# Side-chain edits in a nanobody against a Stygiolobus DUF2226 protein

The target was a DUF2226 domain-containing protein from Stygiolobus.

Target sequence: MVELKNDERIFRFVMKFIELREKLGDNLIKVTLEENKNEIVVYVRDKVDFTIDSVKFKSIKEELKEKLTQINGVRKVIFEENKVKVFVDKIYPELFETVSVTVYEIGKEFGEEIEWEIEEIT

Starting nanobody, numbered sequentially: EVQLVESGGGLVQPGGSLRLSCAASGRTSDILLMGWFRQAPGKGRELVASIFVRSGRPYYPDSVEGRFTISRDNAKRMVYLQMNSLRAEDTAVYYCAAFGLTRNGVLLVYWGQGTQVTVSS

The two are predicted to dock like this:
């Protein structure tokens, strides 16, 4: 009985993945099943305009923008092609390290290597 | 990782039969579900049969039930699709797929390269 319900849940999860892949195409990064919350988390590159019941979307670009702009000294974040550009008042070691760690941790969460640059606003 | 190689596709007359094979290799320990999908031109991939690795329980959508049979040979790491009473609408590229789940809940998805099945007189 428990194994049958687990099989049905896994099957539904797989079928949901197929639906999401068709809908999102290259925007889809990965899909996770959060068993403790009975929640599907869908990782995407760009924010989506729609919602799906029991599905949470996380966007790598939105997370980067949100987290990086919260860093004291960061003024602007721009996405270009395959990289994120971070504009700051002045480059110094602690700021560089904080930006670097932030980008790394987001990349680790999404399973992506994120190319980035830091520049001073002049 | 997991590699899937399909074989057995080809040209067959309506009413005929084909048997597709899928050889799985690599690290298959996380695989929970295997199946066959098909894709006709201009359409998305459609499930035609699946089988749970541990229980051997099959599933078939209504459109193919009774004509197709999925089976698995655990010792040889093979999955088969027996297709009988083929119709023109069964014409598609058939893909073997494998699905697994990591301890952290990440869905693992593997696809073969596909094998063409053409049903035509």
């Amino acid at each position: 009985m428990v194994e049958l319900k687990n099989d049905e849940r896994i099957f539904r999860f797989v079928m949901k993945f197929i639906e999401l892949r068709e809908k999102l195409g290259d925007n889809l990064i990965k899909v996770t099943l959060e068993e403790n919350k009975n929640e599907i988390v869908v990782y995407v590159r760009d924010k989506v305009d729609f919602t799906i019941d029991s599905v949470k979307f996380k966007s790598i670009k939105e997370e980067l923008k949100e987290k990086l702009t919260q860093i004291n000294g960061v003024r602007k974040v721009i996405f270009e092609e395959n990289k994120v550009k971070v504009f700051v008042d002045k480059i110094y070691p602690e700021l560089f390290e904080t930006v670097s760690v932030t980008v790394y941790e987001i990349g680790k969460e999404f399973g992506e290597e994120i190319e980035w640059e830091i520049e001073e606003i002049t | 990782e997991v590699q899937l190689v399909e074989s057995g596709g080809g040209l067959v007359q309506p009413g005929g039969s084909l048997r597709l094979s899928c050889a799985a290799s690599g690290r298959t320990s996380d695989i929970l579900l295997m199946g066959w999908f098909r894709q006709a031109p201009g359409k998305g991939r459609e499930l035609v049969a699946s089988i749970f690795v541990r229980s051997g329980r099959p599933y078939y959508p209504d459109s193919v039930e009774g004509r197709f049979t999925i089976s698995r040979d655990n010792a040889k790491r093979m999955v088969y699709l027996q297709m009988n009473s083929l119709r023109a609408e069964d014409t598609a590229v058939y893909y073997c797929a494998a699905f697994g789940l990591t301890r952290n809940g990440v869905l693992l998805v593997y696809w073969g390269q596909g094998t063409q099945v053409t049903v035509s007189s």

All structures and binding outcomes described here were predicted by computation, not measured.

Round 1. L32F/Y59H/G105L scored far below the starting design, which remained the current lead. Originally, binder Leu32 and Tyr59 packed against target Ile10 and Phe11, respectively, while Gly105 in CDR3 formed a backbone hydrogen bond with target Leu33. The variant had no reliable pose. Replacing glycine may have strained that backbone pairing, but no edit was tested alone.

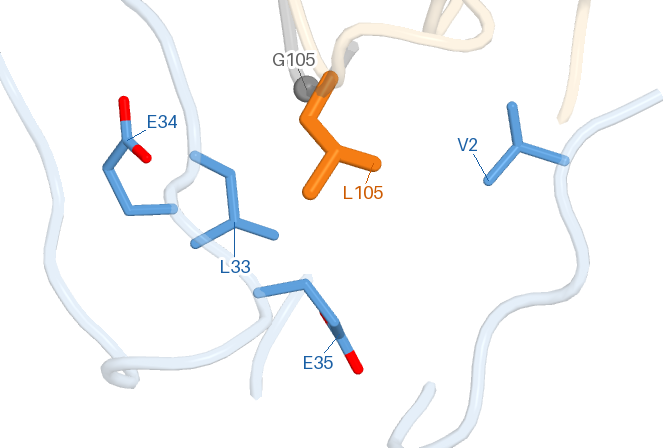
G105L near target Val2, Leu33, Glu34 and Glu35, with the old side chain gray, the new one orange and target residues blue. The close-ups each come from a single predicted structure, whose polar contacts are dashed; the text goes by what most predictions agree on, which may be fewer bonds.

Round 2. S50I/V106Y also scored far below the current lead. Binder Ser50 had grazed target Phe11, and Val106 had rested on target Thr32. Both replacements added bulk, possibly too much, and no dependable complex emerged.

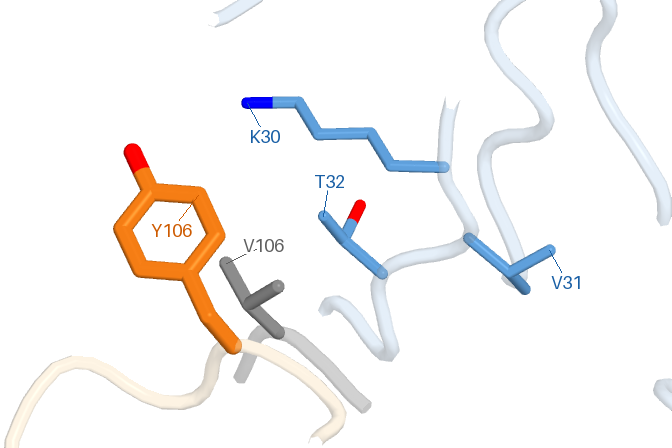
V106Y laid onto the earlier design's pose, beside target Lys30, Val31 and Thr32.

Round 3. F52I scored above the current lead and replaced it. In CDR2, Phe52 had packed on target Asp7 and Phe11; isoleucine met Asp7 and Ile10 instead, and the pose shifted. Binder Leu33 gained target Phe11, Phe99 gained target Phe17, and Ser55 hydrogen-bonded to target Asp7. Binder Leu47 lost target Phe11, while Leu101 and Leu107 lost target Phe13. The smaller, branched side chain probably let the nanobody settle better against the helical surface.

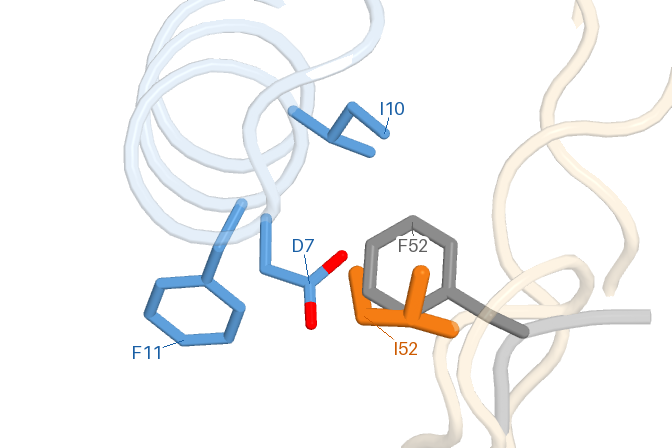
F52I with target Asp7, Ile10 and Phe11.

Round 4. With L33W/F99Y, the design scored far below the current lead and could not be placed reliably. Binder Leu33 had covered target Phe11 and Val14, and Phe99 had covered target Val14, Phe17 and Ile18. A bulky indole might have crowded this hydrophobic patch, or the new hydroxyl might have lacked a partner; this round could not distinguish the two.

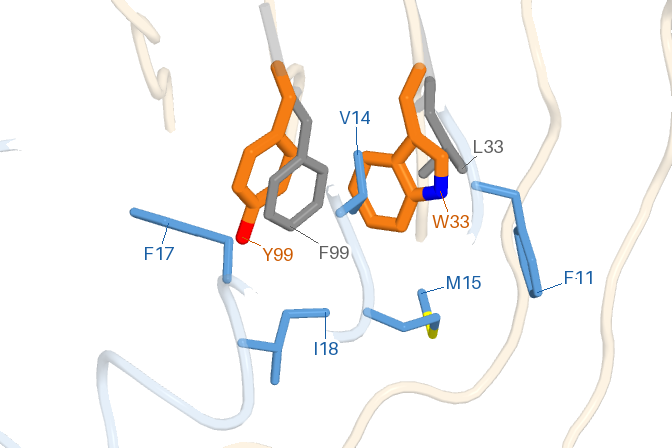
F99Y and L33W with target Phe11, Val14, Met15, Phe17 and Ile18.

Round 5. S50R/I52V/L101Y scored far below the current lead. Binder Ser50 had lain at the edge of target Phe11, Ile52 against target Asp7 and Ile10, and Leu101 against target Val2, Leu4 and Leu33. The edits introduced a charge, trimmed one hydrophobic side chain and enlarged another. Without a credible pose, the cause remained open.

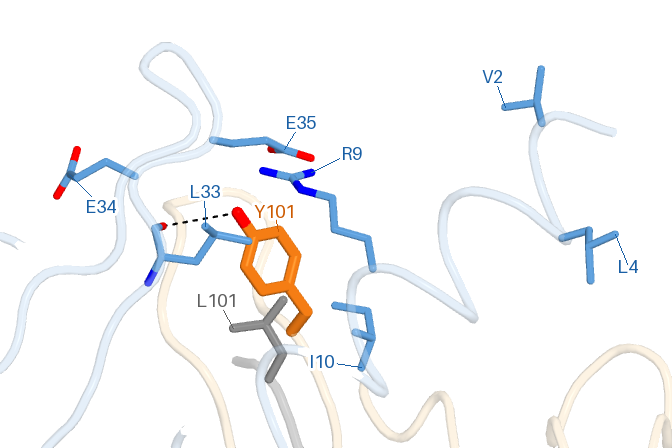
L101Y with target Val2, Leu4, Arg9, Ile10, Leu33, Glu34 and Glu35.

Round 6. The single edit R103L scored below the current lead. Arginine and leucine at this CDR3 position made the same backbone hydrogen bond to target Val2, so the contacts did not explain the decline.

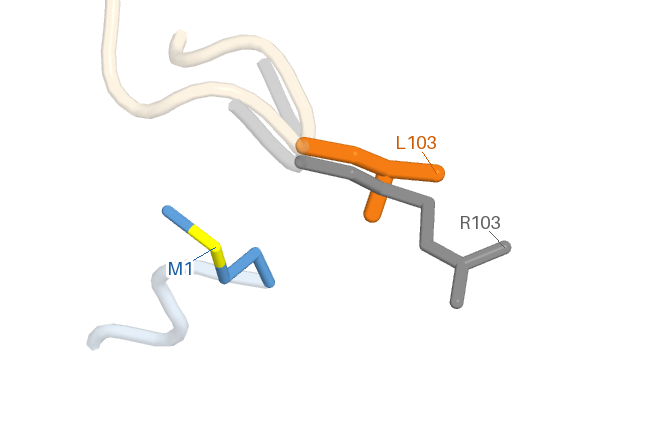
R103L near target Met1.

Round 7. S55R left the design scoring far below the current lead, with no trustworthy pose. Ser55 in CDR2 had hydrogen-bonded to target Asp7. Although arginine can pair with aspartate, its long side chain probably could not fit where the small hydroxyl had. Opposite charges alone were not enough.

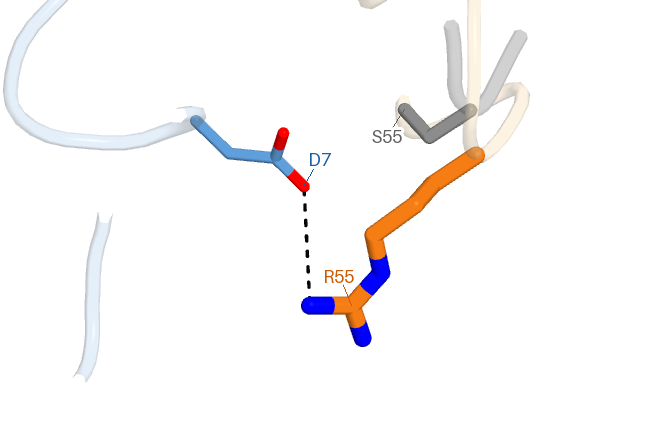
S55R beside target Asp7.

Round 8. S29D/L101I/L108E scored above the current lead and was carried forward. Binder position 29 made no stable target contact before or after, and position 108 only brushed target Phe17 either way. Ile101 retained target Leu33 but gave up Val2 and Leu4, while binder Val106 gained target Lys30. Placing acids at the periphery may have helped, but the contacts offered no clear explanation and no edit was isolated.

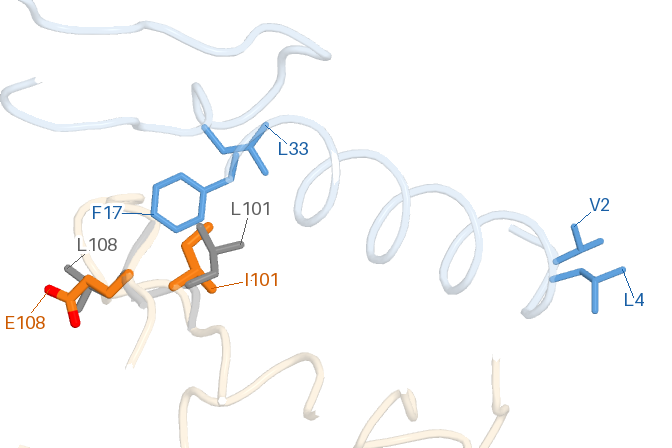
L101I and L108E with target Val2, Leu4, Phe17 and Leu33.

Round 9. G100P/V109E scored above the current lead and took its place. In CDR3, Val109 had packed on target Phe17 and Arg21; glutamate kept the Phe17 contact and formed a salt bridge with Arg21. Position 100 had no lasting target contact, though proline may have stiffened the loop. Binder Ile52 gained target Phe11, and Tyr59 gained target Asp7 and a hydrogen bond to the Glu8 backbone. Binder Ile101 and Leu107 lost packing on target Leu33 and Val31, respectively. Charge pairing was a plausible contributor, but the edits shared the credit.

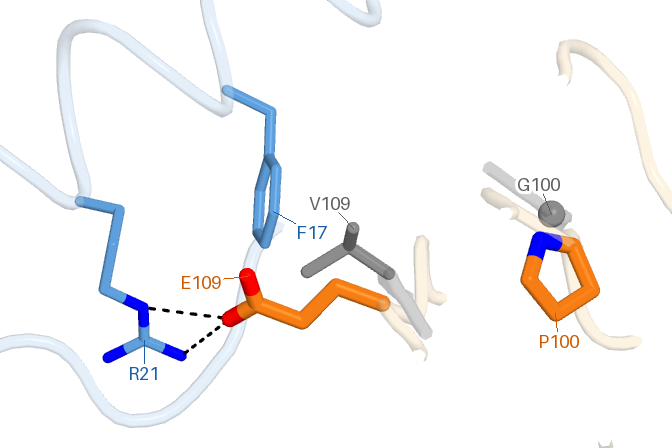
V109E and G100P with target Phe17 and Arg21.

Round 10. R54N scored level with the current lead, which was retained. Arg54 in CDR2 had only skimmed target Asn6 and Ile10, and asparagine made no steady contact. The position apparently contributed little.

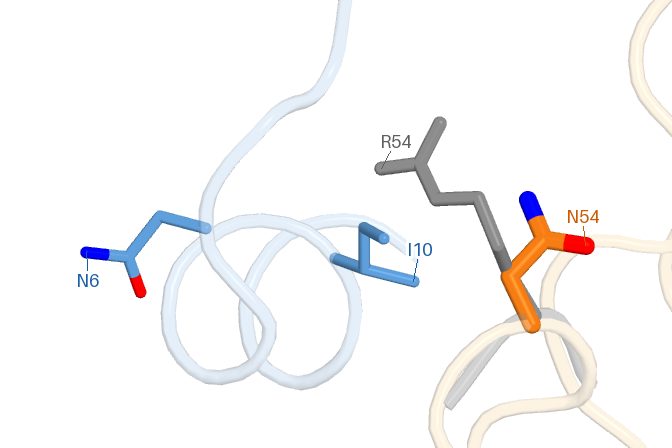
R54N near target Asn6 and Ile10.

Round 11. R54S/V106T/E109D scored about even with the current lead and was not kept. Binder Ser54 lightly touched target Asp7 and Ile10. Thr106, similar in shape to valine, still packed on target Lys30 and Thr32, and Asp109 preserved the salt bridge to target Arg21. Binder Tyr59 lost its packing on target Asp7, but the conserved shape and charge probably sufficed.

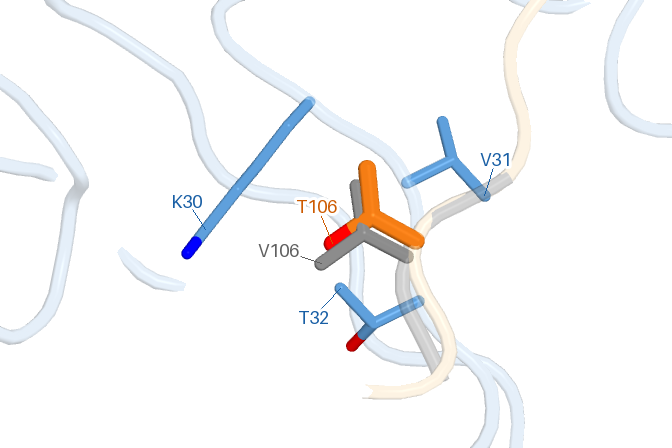
V106T with target Lys30, Val31 and Thr32.

Round 12. R54L/F99Y scored on a par with the current lead, which stayed. Binder Leu54 had no steady contact, while Tyr99 covered target Val14, Phe17 and Ile18 as phenylalanine had. Among other adjustments, binder Leu32 reached target Leu4 and Leu47 lost target Phe11. The tolerance of tyrosine suggested that L33W had been the problem in round 4, although the surrounding sequence had since changed.

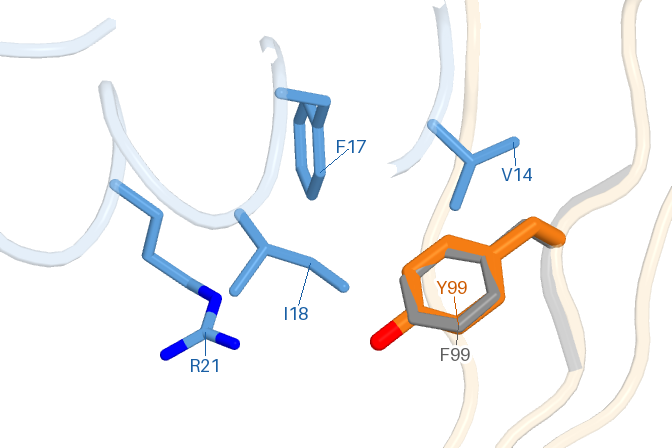
F99Y with target Val14, Phe17, Ile18 and Arg21.

Round 13. S50R/V106A/L107F scored below the current lead. Binder Arg50 packed on target Phe11, which Ile52 no longer reached. Ala106 lost valine's packing on target Lys30 and Thr32, making only glancing contacts. Phe107 kept target Phe13, Phe17 and the backbone hydrogen bond to Val31, but exchanged Val14 for packing on Val31, Thr32 and Leu33. Binder Arg57 gained a salt bridge to target Asp7. The new contacts apparently did not offset the losses, though no single edit could be blamed.

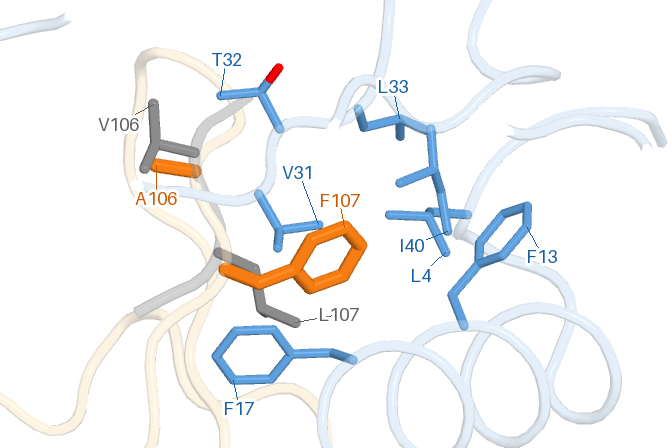
L107F and V106A with target Leu4, Phe13, Phe17, Val31, Thr32, Leu33 and Ile40.

Round 14. L32I/V106T scored much the same as the current lead and was set aside. Ile32 in CDR1 kept target Ile10 and added Val14. Binder Thr106 stayed on target Lys30 and hydrogen-bonded to Thr32, while Tyr59 lost its packing on target Asp7. These similarly sized replacements appeared to fit without adding a net benefit.

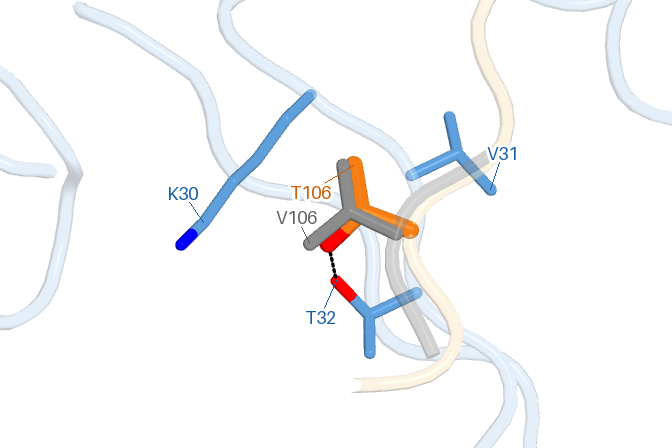
V106T beside target Lys30, Val31 and Thr32.

Round 15. E109D alone scored level with the current lead, which stood. Aspartate kept the packing on target Phe17 and the salt bridge with Arg21, while binder Tyr59 again lost its packing on target Asp7. The negative charge seemed to matter more than side-chain length.

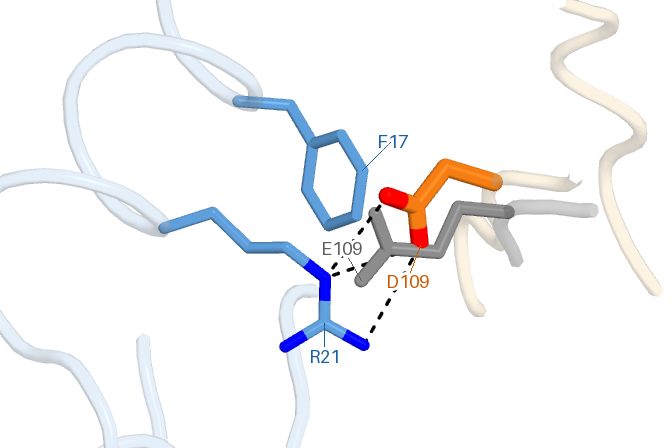
E109D with target Phe17 and Arg21.

The best design came from round 9 and carried S29D/F52I/G100P/L101I/L108E/V109E. It scored far above the starting design, with a confidently predicted interface.

Final sequence: EVQLVESGGGLVQPGGSLRLSCAASGRTDDILLMGWFRQAPGKGRELVASIIVRSGRPYYPDSVEGRFTISRDNAKRMVYLQMNSLRAEDTAVYYCAAFPITRNGVLEEYWGQGTQVTVSS

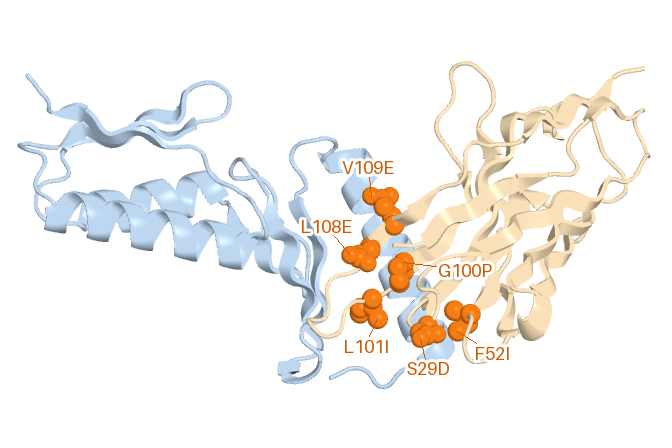
The final complex, with the target pale blue, the binder pale orange and side chains that differ from the start as orange spheres.

The predictions favored hydrophobic coverage of the target's helical face, from Ile10 and Phe11 through Phe13, Val14, Met15, Phe17 and Ile18. The binder supplied this with leucine or isoleucine at 32, Leu33, framework Phe37 and Leu47, isoleucine in preference to phenylalanine at 52, phenylalanine or tyrosine at 99, and Leu107. Binder Gly105 and Leu107 paired through their backbones with the target strand at Leu33 and Val31, with valine or threonine fitting between them at 106.

At the polar margins, the predictions favored small Ser55 beside target Asp7, Arg57 and Tyr59 near target Asp7 and Glu8, and either acid at 109 opposite target Arg21. Binder position 54 was permissive. The edits to avoid were S55R and R103L, each unfavorable alone. Added bulk at binder positions 32, 33, 50, 101 and 105–107 also accompanied poorer predictions, but only in combinations, so those warnings were less certain.